The target is a DUF6390 family protein from Rhodococcus, possibly a single domain of it.

Target sequence: MYPWVKLLRKRGAVPLSVLQNCRIRWGVVEDVGEEHALVASSPLEFDGEQLARGRPATQRVRWRVEGNALAAMPVPGAVVTMHWDWVCDRITAEQSRALDAAEDSGLRIANRMLSTDM

Starting minibinder: GFLSFIKAFLTLLRSFFEQFFFIFKKAVKKLLGSKNKKKVEEIIKRPSKKRKKAIEKLEEADEEEFDEVLAEFADEQEELYEEMMEELIKLYQ

Structure prediction before any mutation:
Amino acid sequence: MYPWVKLLRKRGAVPLSVLQNCRIRWGVVEDVGEEHALVASSPLEFDGEQLARGRPATQRVRWRVEGNALAAMPVPGAVVTMHWDWVCDRITAEQSRALDAAEDSGLRIANRMLSTDM
Amino acid sequence: GFLSFIKAFLTLLRSFFEQFFFIFKKAVKKLLGSKNKKKVEEIIKRPSKKRKKAIEKLEEADEEEFDEVLAEFADEQEELYEEMMEELIKLYQ
């Protein structure tokens, strides 16, 4: 059994989803409500051999609480970063490409470690 | 096996936190300005110290302990992040 997708019976944690929450995520805003936004972002997935980004999925994240926010208001079409259940920042396409590259490098290293264990 | 899994997991976890805090500090600094810099640094520093200890606990866990230690880690990190966000948002008020 691959521990990346194993449901941890004692507390319900899944190793891949812990990484997903601790990861800085980025995506395109689809819709904005008063306190939450819907953002299309590619989650981490494990196919049994390799870690990779999957197909975009809509995530619901908070950008404002009681009229206050730490990030510029998300707008449809803009790119934002996210961590856990919060919007962090509005970023440029250039900045998102830098995040892609950094993550690609990290995933490459991690996948190499996985492949050297038989 | 578990050894290759834990090496890959910790490598990614550390990298993700480093990337996040680099981006997050810039975002918060942009919004709160230099007047609040010292207070912001204090608010961010507290969960960073606890996170380092939590990562060490994950690194020290063996295969039998890992599931429970990971669940505790996840709960703790979510709580620390939520508390940090609440404190930072109050600085806007």
């Amino acid at each position: 059994m691959y521990p990346w997708v194993k449901l941890l019976r004692k507390r319900g944690a899944v190793p891949l989803s812990v990484l997903q929450n601790c990861r800085i995520r980025w995506g395109v805003v689809e819709d904005v409500g008063e306190e939450h936004a819907l953002v299309a972002s590619s989650p981490l997935e494990f196919d049994g051999e390799q870690l990779a980004r999957g197909r975009p999925a809509t995530q619901r994240v908070r950008w404002r609480v009681e009229g206050n926010a730490l990030a510029a208001m998300p707008v449809p079409g803009a790119v934002v970063t996210m961590h856990w259940d919060w919007v962090c920042d509005r970023i440029t396409a250039e900045q998102s490409r830098a995040l892609d590259a950094a993550e690609d490098s990290g995933l490459r290293i991690a996948n190499r470690m996985l492949s050297t264990d038989m | 096996g578990f050894l290759s899994f834990i090496k890959a997991f910790l490598t990614l976890l550390r990298s993700f936190f480093e990337q996040f805090f680099f981006i997050f500090k810039k975002a918060v600094k942009k919004l709160l300005g230099s007047k609040n810099k010292k207070k912001v640094e204090e608010i961010i520093k507290r969960p960073s110290k606890k996170r380092k200890k939590a990562i060490e606990k994950l690194e020290e866990a063996d295969e039998e302990e890992f599931d429970e230690v990971l669940a505790e880690f996840a709960d703790e990190q979510e709580e620390l992040y939520e508390e940090m966000m609440e404190e930072l948002i109050k600085l806007y008020q």

All structures and binding effects here are computed, not measured, and may be mistaken.

## Candidate 1

Could you check whether Q19E with E72G gives the target a stronger partner than the template, the best design so far?

No, a weaker one is predicted. Binder position 19, in helix 1, only grazes the target, and glutamate may be unwelcome near its acidic E103. Position 72 makes no steady contact, but glycine could loosen helix 3, where binder D75 loses its salt bridge to target R11.

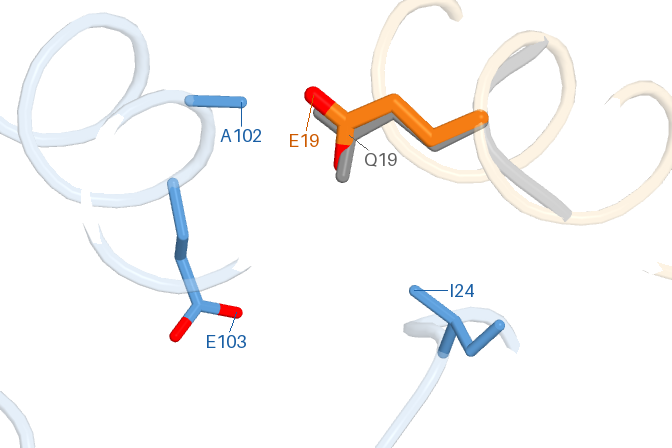
Q19E near target I24, A102 and E103, with the old side chain gray, the new one orange and target residues blue. These views use one predicted model apiece and draw its polar contacts as dashes; some don't hold up in repeat predictions, and the text doesn't count them.

## Candidate 2

Would you expect F20I with D67E to destabilise the complex?

Yes, it is likely destabilised. Isoleucine keeps F20's contacts with target I24 and H83. In helix 3, the longer glutamate gives up D67's salt bridge to target K6 and its contact with L8, touching V14 instead. The lost charge pair may be the cost.

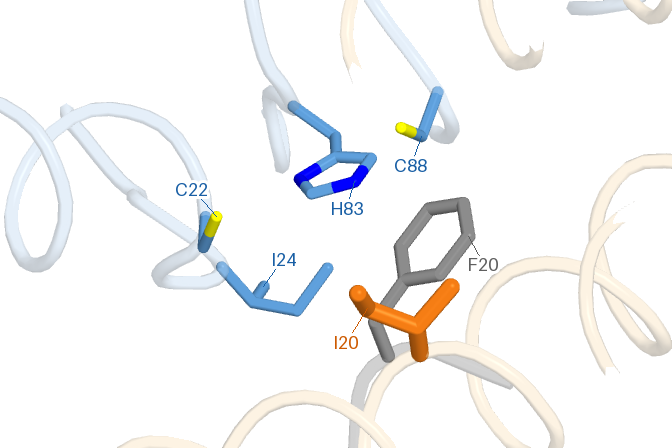
F20I beside target I24 and H83.

## Candidate 3

Is T11F with E72R a gain, a loss or neutral for binding?

A predicted gain. In helix 1, threonine reaches only target M113, whereas phenylalanine also covers G106 and I109. The ring plausibly buries more of this nonpolar helix face. R72 makes no steady contact, though an indirect contribution remains possible. Both substitutions enter the template.

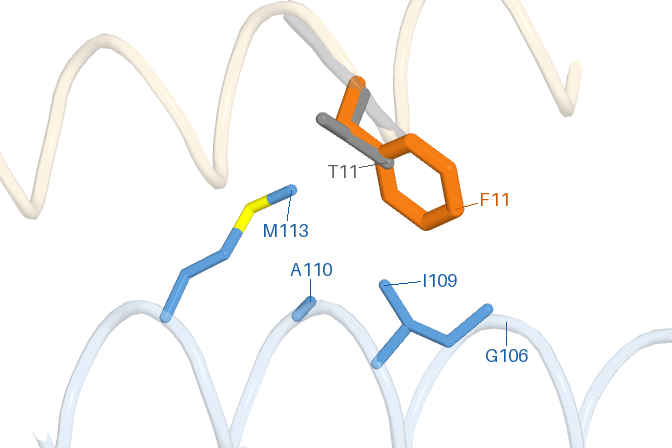
T11F beside target G106, I109, A110 and M113.

## Candidate 4

Do F17L, L88F and Q93W together reduce affinity?

Yes, predicted affinity falls sharply. L17 keeps target C22 but loses H83. Near the binder's C-terminus, the bulkier F88 and W93 merely retain contacts with target L70 and N68. Binder F5, F9 and L13 also lose contacts, so helix 1 may sit less well, but no single cause stands out.

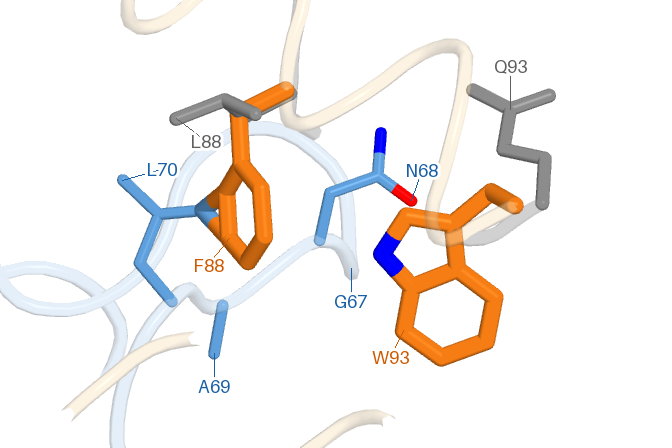
Q93W and L88F beside target N68, A69 and L70.

## Candidate 5

Is the F17L, F20A, Y81T variant a poorer binder than the template?

No, it is modelled as equivalent, and the template stays. L17 again loses target H83, while A20 keeps H83 but releases I24 and C88. In helix 3, T81 trades tyrosine's spread across target H83, W84 and W86 for contact and a hydrogen bond with W84. These rings seem dispensable, although effects could cancel.

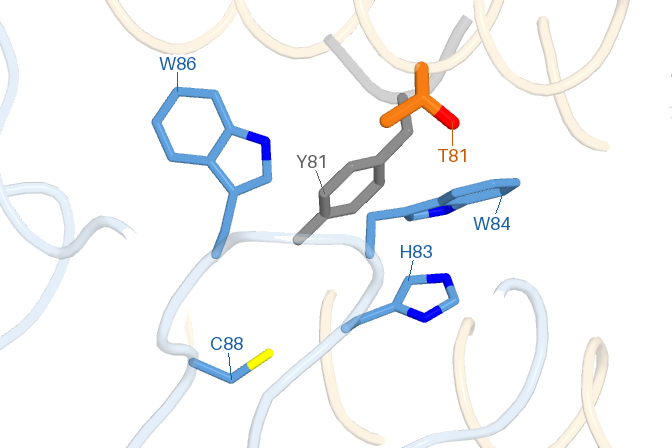
Y81T beside target H83, W84 and W86.

## Candidate 6

Is the F16A, I23S, Y81T variant a weaker or stronger partner?

Weaker, the prediction suggests. A16 keeps target R23 but loses L19 and L44, and S23 loses L99 and hardly reaches I24. T81 touches only W84. Since Y81T was just tolerated, the lost hydrophobic bulk in helix 1 is the likelier cause.

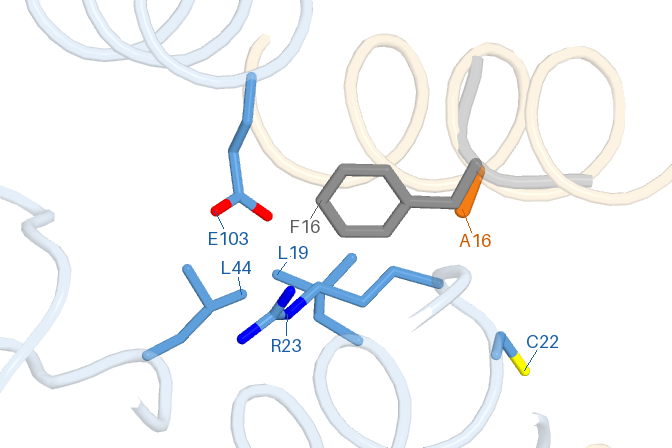
F16A beside target L19, R23 and L44.

## Candidate 7

Do F9I and Q19F give the target a stronger partner?

No, a weaker one is expected. In helix 1, F9 spans target W4, P15, V18 and L19, but the shorter isoleucine reaches only P15 and L19. Phenylalanine at 19 exchanges target I24 for L99. The incomplete cover of the hydrophobic patch around position 9 may explain the decline.

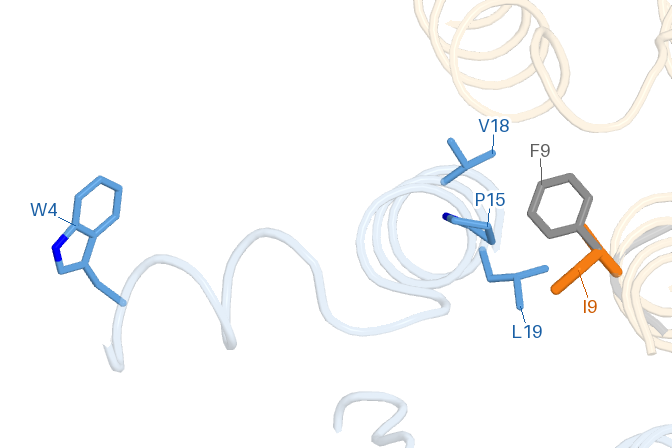
F9I beside target W4, P15, V18 and L19.

## Candidate 8

Would you expect S4H with F16W to destabilise the complex?

No, stability likely stays the same, so neither is kept. H4 replaces serine's hydrogen bond to target D117 with one to its backbone, and also touches T116. W16 keeps target L19 and R23 while exchanging L44 for C22, suggesting that another aromatic ring fits here.

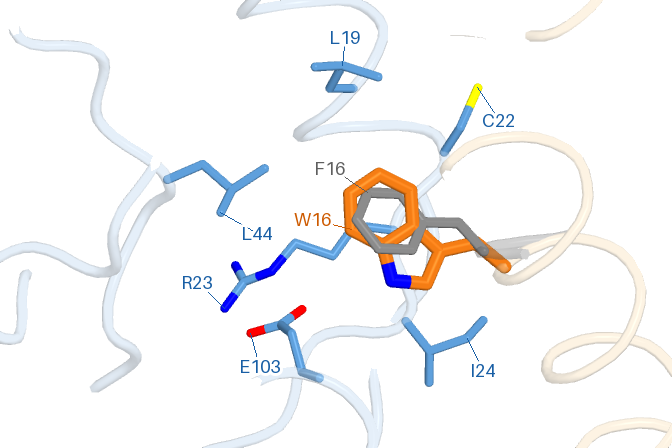
F16W beside target L19, C22, R23 and L44.

## Candidate 9

How would you label G1S, E78K and Y81T together: gain, loss or neutral?

Gain, by prediction. E78 in helix 3 sits near the like-charged target D85. Lysine turns that repulsion into a salt bridge while keeping contact with W84, an appealing though unisolated explanation. At the N-terminus, S1 adds a hydrogen bond to target D117, and T81 keeps H83 and W84 but releases W86. All three join the template.

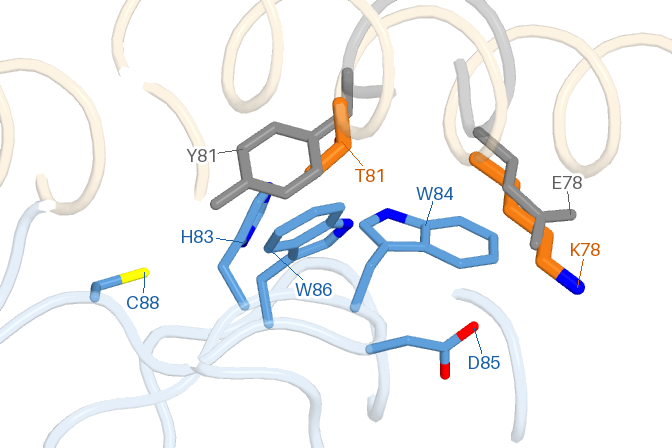
Y81T and E78K beside target H83, W84, D85 and W86.

## Candidate 10

Do F16L, L31Y and Q77M reduce affinity?

Yes, computed affinity drops steeply. L16 loses target C22, and M77 touches W84 as glutamine did. Y31 leaves target L70 for A71, A72 and D89, hydrogen bonding to D89 and the R90 backbone. Binder L88 loses L70 too. The new polar bonds perhaps cannot repay the lost hydrophobic contact.

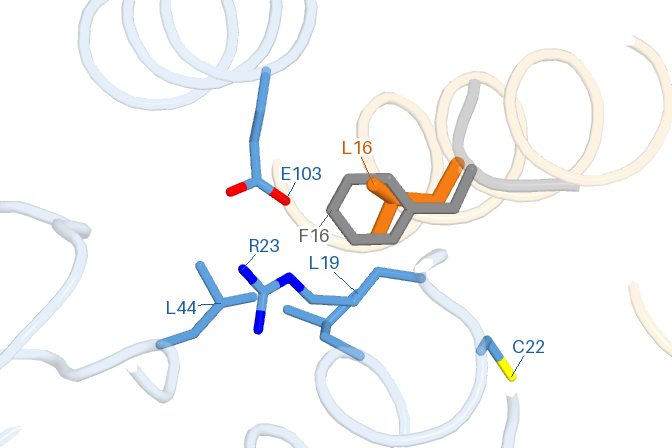
F16L beside target L19, C22 and R23.

## Candidate 11

Is the L12E, E82Q variant a poorer binder?

Yes, far poorer in the model. L12, in helix 1, nestles among target L19, L107 and A110. Glutamate keeps only L19 of these and meets W4, while contacts shift along the start of the helix. Burying a charge here is probably costly. Q82 removes a repulsion with target D85 but mostly loses W86.

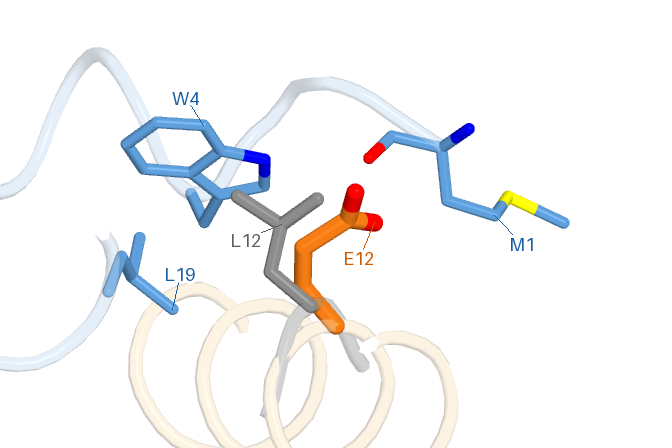
L12E near target M1, W4 and L19, with the old binder laid onto the new pose.

## Candidate 12

Is the S4R, A74G variant a weaker or stronger partner?

Weaker, it is predicted. Serine touches only target D117, while arginine also reaches L114 and T116 and hydrogen bonds to their backbones. Position 74 just brushes target V18 and W84 either way. These contacts do not explain the loss, though glycine may weaken helix 3.

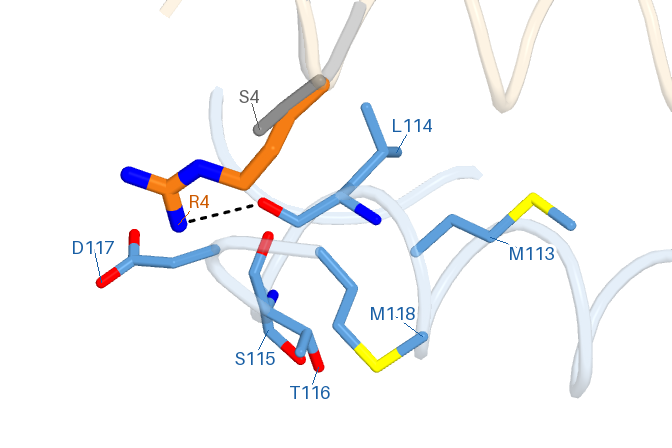
S4R beside target L114, T116 and D117.

## Candidate 13

Could you check whether F11V, L13F and Q77F give the target a stronger partner?

No, a much weaker one is predicted. V11 keeps target I109 and M113 but uncovers G106 and A110. F13 loses leucine's contact with target C22 and scarcely meets L19, while F77 adds C22 alongside W84. Helix 1 seems to need the right shape as well as hydrophobicity.

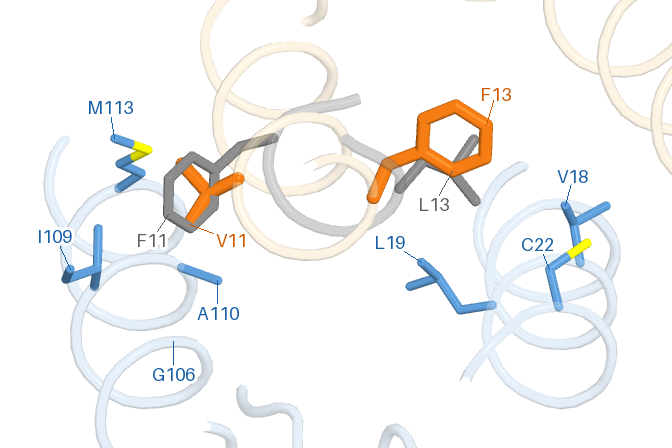
F11V and L13F beside target L19, C22, G106, I109, A110 and M113.

## Candidate 14

Would you expect S4K, E86L and Y92K to destabilise the complex?

No, it is likely stabilised. K4 keeps target D117, adds M118 and hydrogen bonds to the T116 and D117 backbones. In helix 3, L86 trades target W86 for the nonpolar V65. Where Y92 only skimmed target A69, lysine bonds to the A69 and L70 backbones and rests against L70. Any of these could help, and all enter the template.

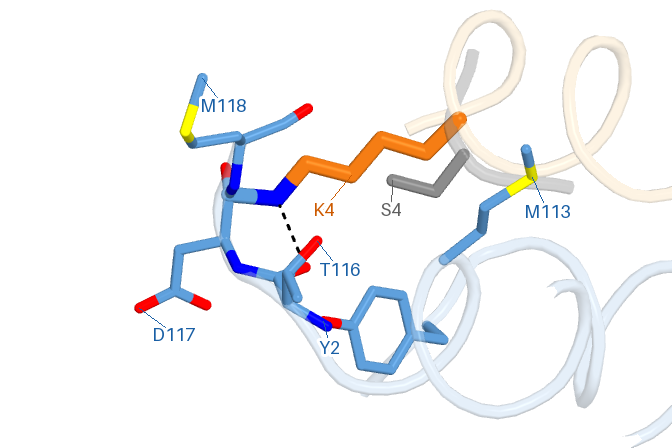
S4K beside target T116, D117 and M118.

## Candidate 15

Is K4S with K92R a gain, a loss or neutral?

Neutral, as modelled, leaving the template unchanged. S4 loses lysine's backbone bonds and target M118, although binder S1 regains a hydrogen bond to D117. R92 keeps its contact and backbone bond with target L70 but loses A69. Lysine therefore seems inessential at either position.

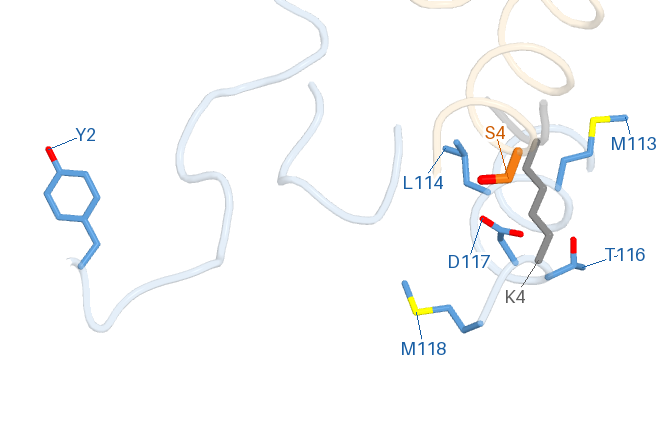
K4S beside target T116, D117 and M118.

## Candidate 16

Do F17H, Q19N and I89L reduce affinity?

No, predicted affinity holds steady, and none is kept. H17 loses target C22, and N19 loses I24 and a bond to the L99 backbone. In helix 3, L89 keeps target N68, A69 and L70 and adds V65. Either the lost contacts matter little or the added one offsets them.

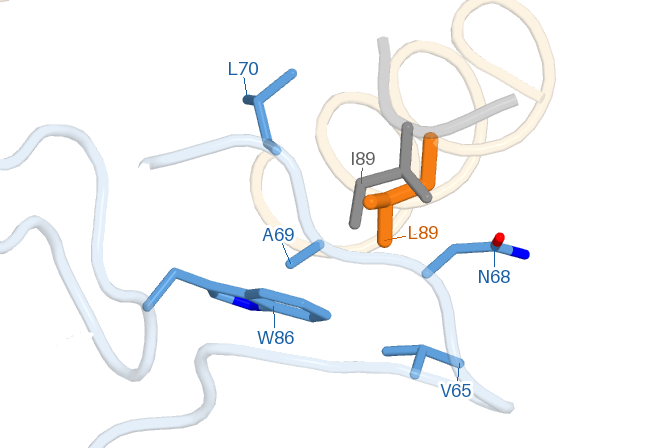
I89L beside target V65, N68, A69 and L70.

## What the target wants

Candidate 14 is the best design, with a confidently modelled interface and far better predicted binding than the start. It carries G1S, S4K, T11F, E72R, E78K, Y81T, E86L and Y92K.

Final sequence: SFLKFIKAFLFLLRSFFEQFFFIFKKAVKKLLGSKNKKKVEEIIKRPSKKRKKAIEKLEEADEEEFDEVLARFADEQKELTEEMMLELIKLKQ

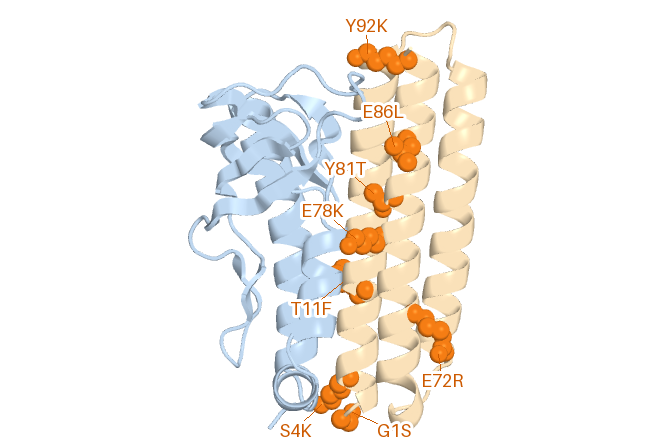
The final complex, with the target pale blue, the binder pale orange and side chains that differ from the start as orange spheres.

Substitutions were always tested in groups, so advice on single positions is inference. The predictions favor a hydrophobic face on binder helix 1: F9 over target P15, V18 and L19, a large ring at 11 over G106, I109 and M113, and an aromatic at 16 by L19, C22 and R23. Leucines at 12 and 13, I23 and L31 complete this face.

In helix 3, they favor keeping D67 near a basic target residue and placing lysine at 78 opposite target D85. Nonpolar side chains at 85, 86, 88 and 89 suit the target's V65 to L70 loop, with lysine or arginine at 92 bonding to its backbone. Binder positions 4, 17 and 81 appear more forgiving.

The predictions argue against a charge at 12, smaller side chains at 9, 11 or 16, and glycine within helix 3. Extra bulk or hydrogen bonds alone do not reliably improve predicted binding.